Student: The target is rubrerythrin from Gammaproteobacteria: MNAETDQTIATVGELLAHALELELESAERYRELADTMQVHNNPDVASLFHRLASYGDAHAREVKQRAAGLELPTIAPWDFKWTCPDAPESACAEDTHYLMNRCQALQLALHNETRGQLFYAGVAESAPDPDVRFIAAEMAAEEEQHVAMLQEWLAREQCRAEEPPEDLDPPNVSE

The starting minibinder is: GPPPGYTPAIQIEDALTDFEQEMARFARKHAVYLESLEPGGPEWQAAEVKYQEVRAEIRARLEARLRRILAQ

Folding the sequences together gives this model.
Amino acid sequence: MNAETDQTIATVGELLAHALELELESAERYRELADTMQVHNNPDVASLFHRLASYGDAHAREVKQRAAGLELPTIAPWDFKWTCPDAPESACAEDTHYLMNRCQALQLALHNETRGQLFYAGVAESAPDPDVRFIAAEMAAEEEQHVAMLQEWLAREQCRAEEPPEDLDPPNVSE
Amino acid sequence: GPPPGYTPAIQIEDALTDFEQEMARFARKHAVYLESLEPGGPEWQAAEVKYQEVRAEIRARLEARLRRILAQ
């Protein structure tokens, strides 16, 4: 079920449950990407991803502190609203990239941070509870800082911002 | 195309590693979710069905990636 467009975040507890999983998964993914970058001789990108993992860990601790005394809902793994909306052909293209390339790894990270930012920004615009909107806006602003950091890295590496076509055979594309 | 030295063998290894990591993350989340449900109840049974559906999607992505690597 694609819940991202049709389901509102109604309570602070629900928002924090989503945020906690987003931050924990993001930190896990950044540690995995860092290991891949290290193996493929990109230690400076590996170091960046370790730093992003540390930011995710710190944010998860802050979310847990905000959640103290709240009853957090239990959310099925497929019901998290920041996950990919559809089956393999949609916005989750990360398995179609070869991560030995530092630019592809940075673009994947930017894609993931942008999805997180858009999730929080959407909640900030639409949630009926003003406390939910306020907290989501703070989280969106934090995600924007990570998006900006990755955009600066991409610019410094002279990586193109365009994506390869998702179903494209890699040997035949030169743009 | 892939960089020099990113041979099909290394690409396959990366694909399998990514698959194993994604499956492990998903299995962990699913196990935690099942603990919140009445064993054998209708929500529990529906969760098992959905879990298998998501695993099939993850597997299909691996298969598509491997086909692309082997077609080089």

Tutor: All structures and binding effects here are computed estimates that still need experimental confirmation.

Student: The binder's Q21, in helix 1, rests against target E32. Does Q21H gain or lose affinity?

Tutor: It gains predicted affinity and becomes the current lead. Histidine keeps the same partner, so its flat, polar ring may simply fit that glutamate better.

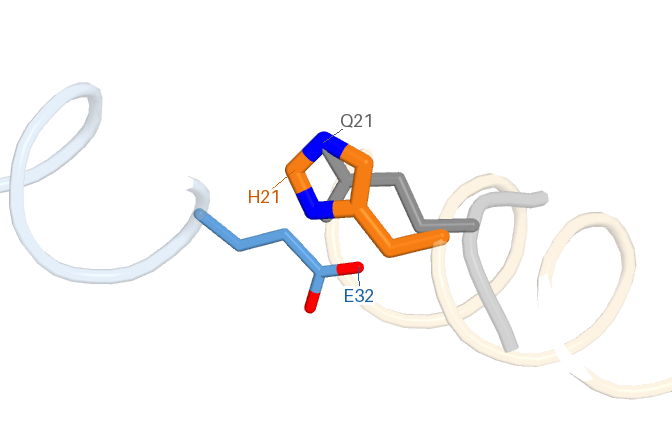
Q21H beside target E32, with the old side chain gray, the new one orange and target residues blue. Only one of the repeated predictions is pictured each time, with dashes for its possible hydrogen bonds; the text goes by what most predictions agree on, which may be fewer bonds.

Student: In helix 2, V54 grazes target W78 and I58 has no steady partner. How well does the binder bind after V54I+I58K?

Tutor: Better, by prediction, and both edits carry forward. I54 now presses on W78, as does binder Y51, though binder Y33 loses that contact. K58 has no steady partner in this model. Isoleucine's extra carbon plausibly covers the tryptophan better, but neither edit is isolated.

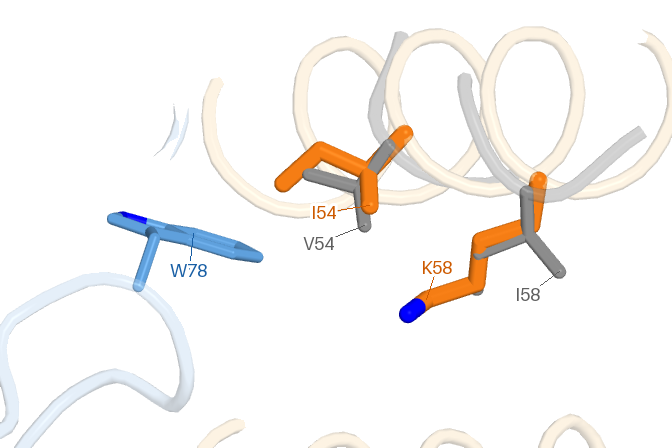
V54I+I58K, with target W78.

Student: R25, in helix 1, forms salt bridges with target E25 and E32, while E57 in helix 2 makes no lasting contact. Is R25Y+E57I an improvement or a liability?

Tutor: A large predicted liability. Y25 only brushes target E21 and E25, I57 finds no partner, and the binder shifts, losing its hydrogen bond to target H40. Removing a positive charge from this acidic patch is the likelier cause.

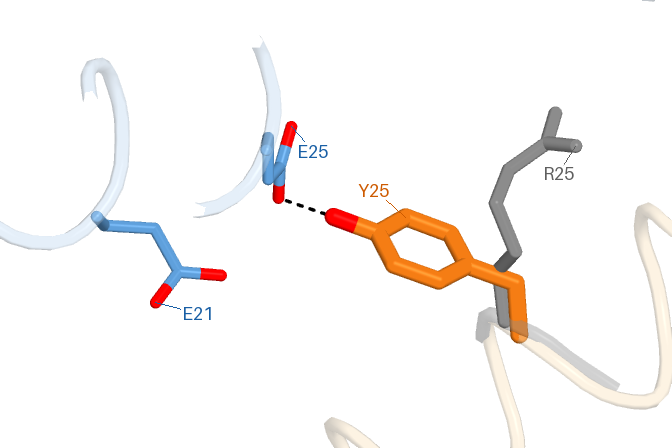
R25Y near target E21 and E25, with the old binder laid onto the new pose.

Student: Also in helix 1, D14 hydrogen-bonds to target H40 and touches L99, and R28 pairs with target E21 and E28. Is binding preserved, improved or reduced by D14K+R28M?

Tutor: Sharply reduced in the prediction, with no reliable placement of the binder. Lysine reverses the charge beside H40 and methionine cannot form salt bridges, so either could be responsible.

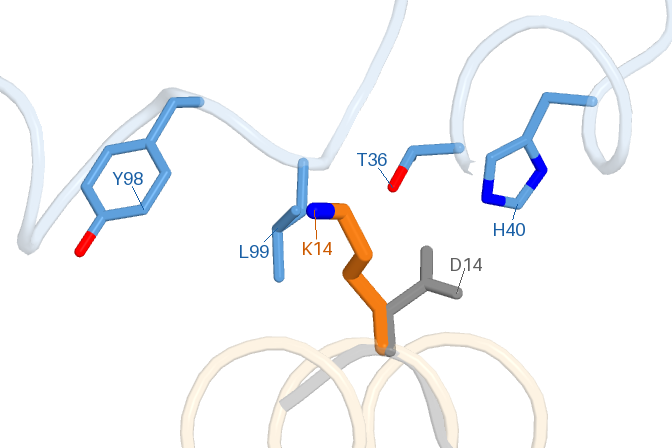
D14K laid onto the earlier design's pose, with target T36, H40, Y98 and L99.

Student: In the same helix, I10 skims target H40 and E22 has no regular contact. Should I expect a boost from I10M+E22D?

Tutor: Yes, a boost is predicted, and this candidate becomes the current lead. M10 lies against target M100, and binder R25 gains a salt bridge to target E28. D22 stays unpartnered. Methionine's longer hydrophobic reach may help, though the credit cannot be divided.

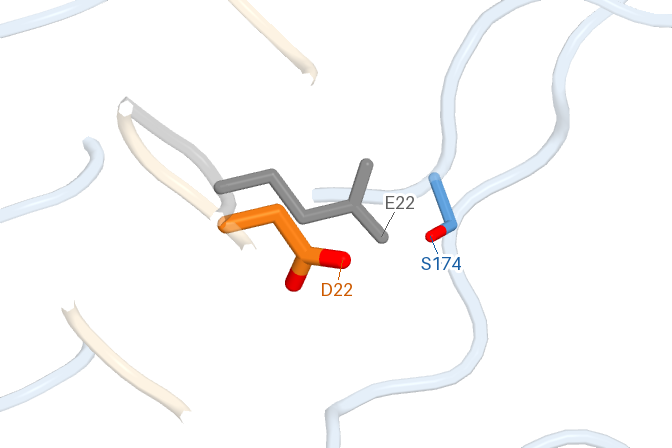
E22D, with target S174.

Student: Binder R25 now lies along target E25, E28 and R29, bridging to E28 and E32. How does R25M affect the bound state?

Tutor: It is strongly destabilised in the model. M25 touches only target E25, and the shifted binder loses contacts from its N-terminal loop to target Y98 and H40. This single edit suggests that the salt bridges outweigh any repulsion from target R29.

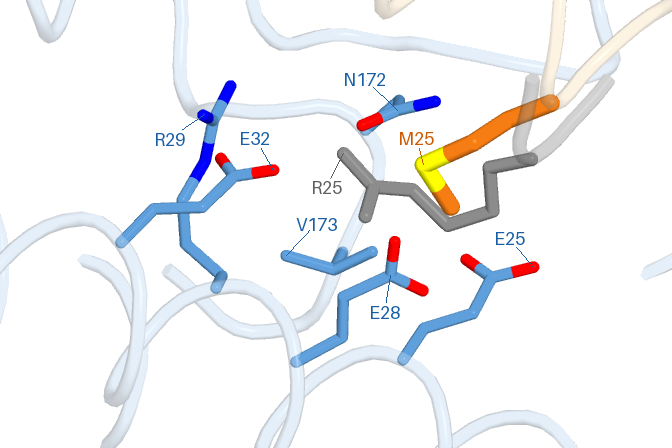
R25M, with target E25, E28, R29 and E32.

Student: Y33, in helix 1, covers the target stretch from T74 to W78. Does Y33F gain or lose affinity?

Tutor: Neither; predicted affinity is about the same, so the current lead stays. Phenylalanine covers the same stretch, although binder R28 loses its bridge to target E21. The hydroxyl appears dispensable.

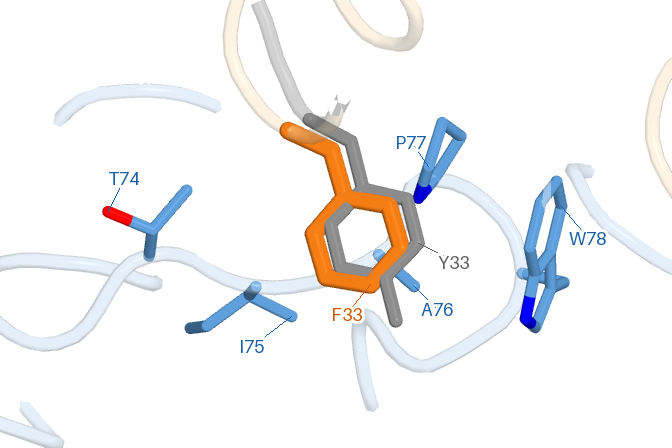
Y33F against target T74, I75, A76, P77 and W78.

Student: F26 in helix 1 meets target P77, W78 and E89, and K50 in helix 2 leans on W78. How does the binder fare after F26N+K50R?

Tutor: It is predicted to bind far less well. R50 still reaches W78, but N26 merely grazes E89. The binder moves and breaks a salt bridge the current lead has between its K58 and target E89. A small polar amide is probably a poor cover for proline and tryptophan.

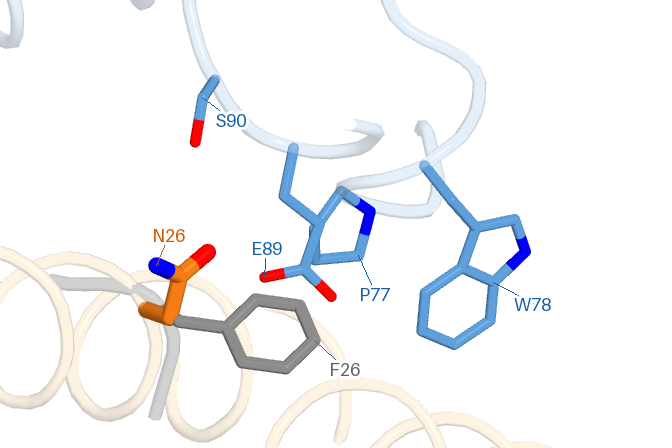
F26N, with target P77, W78, E89 and S90.

Student: Binder R25 bridges to target E28 and E32, and R68 in helix 2 touches target D169. Does R25K+R68M help or hurt?

Tutor: It hurts predicted binding badly. K25 pairs with target E25 instead, M68 has no steady contact, and the pose shifts. Charge alone may not replace arginine's reach and broad hydrogen-bonding tip, although R68M could share the blame.

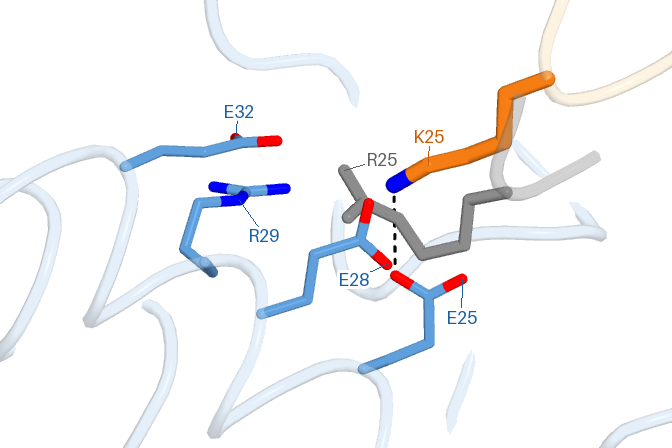
R25K among target E25, E28, R29 and E32.

Student: Binder Y33 spans target T74 to W78, and binder I54 sits on W78. Does Y33M+I54F preserve, improve or reduce binding?

Tutor: Predicted binding is greatly reduced, and the binder docks differently. M33 retains only target A76 and W78, while F54 meets target P77, W78 and K81. Since phenylalanine is tolerated at 33, losing the ring may matter, as may the added bulk at 54.

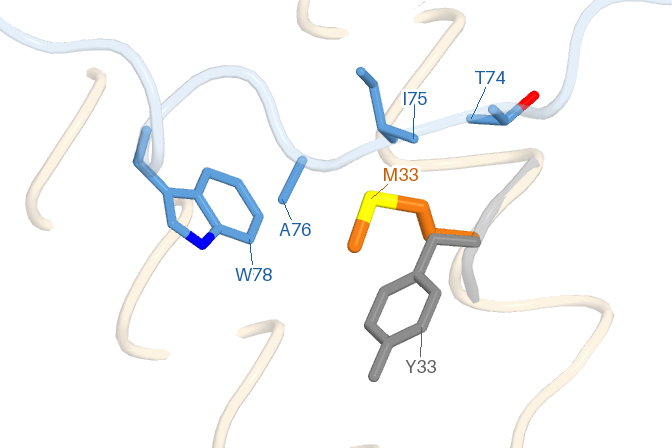
Y33M near target T74, I75, A76 and W78, with the old binder laid onto the new pose.

Student: Binder D22 has no steady partner, and F26 contacts target P77, W78 and E89. Should D22E+F26L boost binding?

Tutor: No, a steep decline is predicted. Neither new residue holds a contact, and binder R25 loses its bridge to target E28. Leucine may be too small to fill the ring's place, though undoing E22D could also contribute.

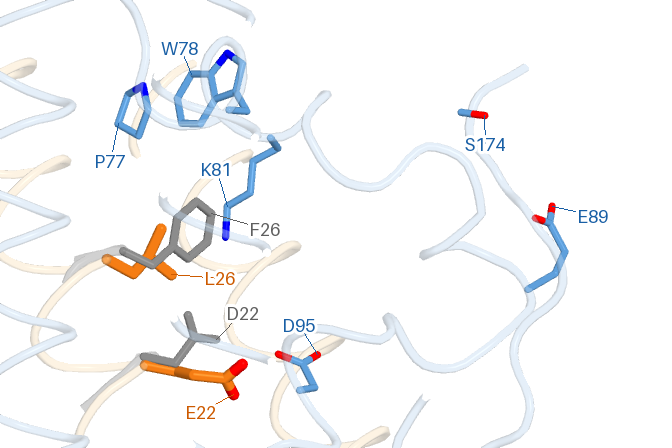
D22E+F26L, with target P77, W78, K81, E89, D95 and S174.

Student: Suppose that same F26 edit comes with one at R65, which brushes target H97 from helix 2. What does F26L+R65M do to the bound state?

Tutor: The model has it destabilised. M65 settles on H97, and L26 touches target P77 and E89 but misses W78. The pose shifts, pulling binder P2 and P3 off target Y98. Every replacement of F26 loses W78, which suggests the ring matters, though each comes with another edit.

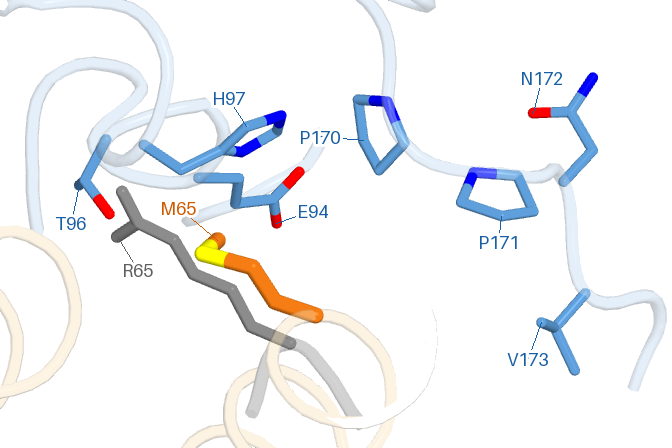
R65M, with target H97 and nearby E94, T96 and P170 to V173.

Student: In helix 2, I54 rests on target W78 and R61 lightly touches target D95. Does I54T+R61L gain or lose affinity?

Tutor: It loses predicted affinity. L61 finds target P88, but T54 hardly reaches W78. The smaller, more polar threonine probably covers the tryptophan less well, though R61L may play a part.

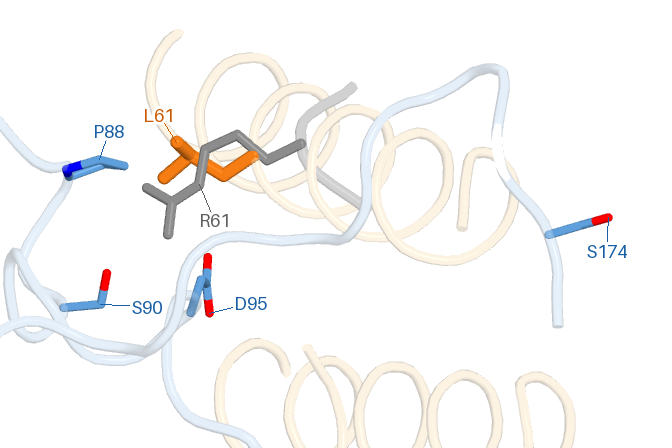
R61L, with target P88, S90, D95 and S174.

Student: Y6, in the binder's N-terminal loop, nestles against target H40, Y98 and M100. How well does Y6L bind?

Tutor: Less well, according to the prediction. Leucine only skims M100, the binder shifts, and its K58 loses the bridge to target E89. Tyrosine's broad ring seems to span a site that leucine cannot.

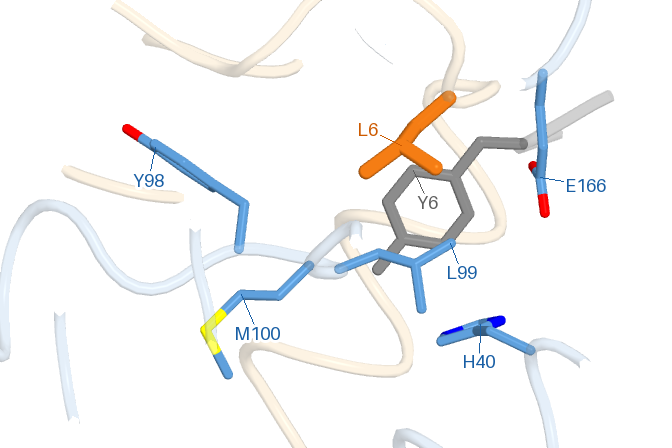
Y6L, with target H40, Y98, L99, M100 and E166.

Student: K58, in helix 2, forms a salt bridge with target E89. Is K58I an improvement or a liability?

Tutor: A predicted liability. Isoleucine makes no steady contact, and the shifted binder also loses the bridge from its R25 to target E28. This reversal isolates the lysine and suggests that its charge helps hold the pose.

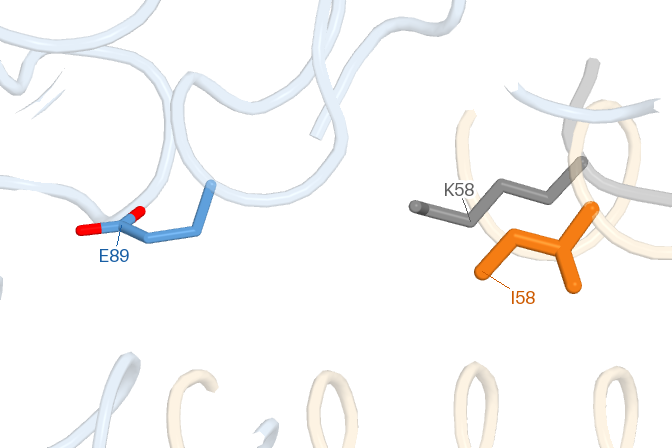
K58I beside target E89.

Student: Which design is best overall?

Tutor: The one carrying I10M+Q21H+E22D+V54I+I58K, predicted to bind far better than the start, with a confidently modelled interface: GPPPGYTPAMQIEDALTDFEHDMARFARKHAVYLESLEPGGPEWQAAEVKYQEIRAEKRARLEARLRRILAQ

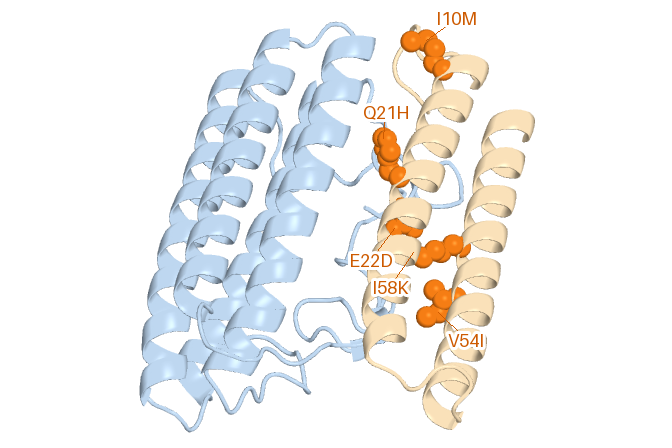
The final complex, with the target pale blue, the binder pale orange and side chains that differ from the start as orange spheres.

Student: What does this target want from a binder?

Tutor: The predictions favor hydrophobic cover around target P77 and W78: phenylalanine at binder position 26, tyrosine or phenylalanine at 33, and isoleucine at 54. They favor positive charges facing the target's glutamates, especially binder R25 at E28 and E32 and binder K58 at E89, with binder H21 also against E32. Around target H40, Y98 and M100, they favor tyrosine at binder position 6. Binder M10, D14 and R28 also look worth keeping, though like positions 26 and 54 they are only tested in paired edits.

Avoid replacing the interface's aromatic rings with smaller or nonaromatic side chains, or trading its salt bridges for hydrophobic residues. In these models, such edits often shift the whole binder and cost contacts far from the change.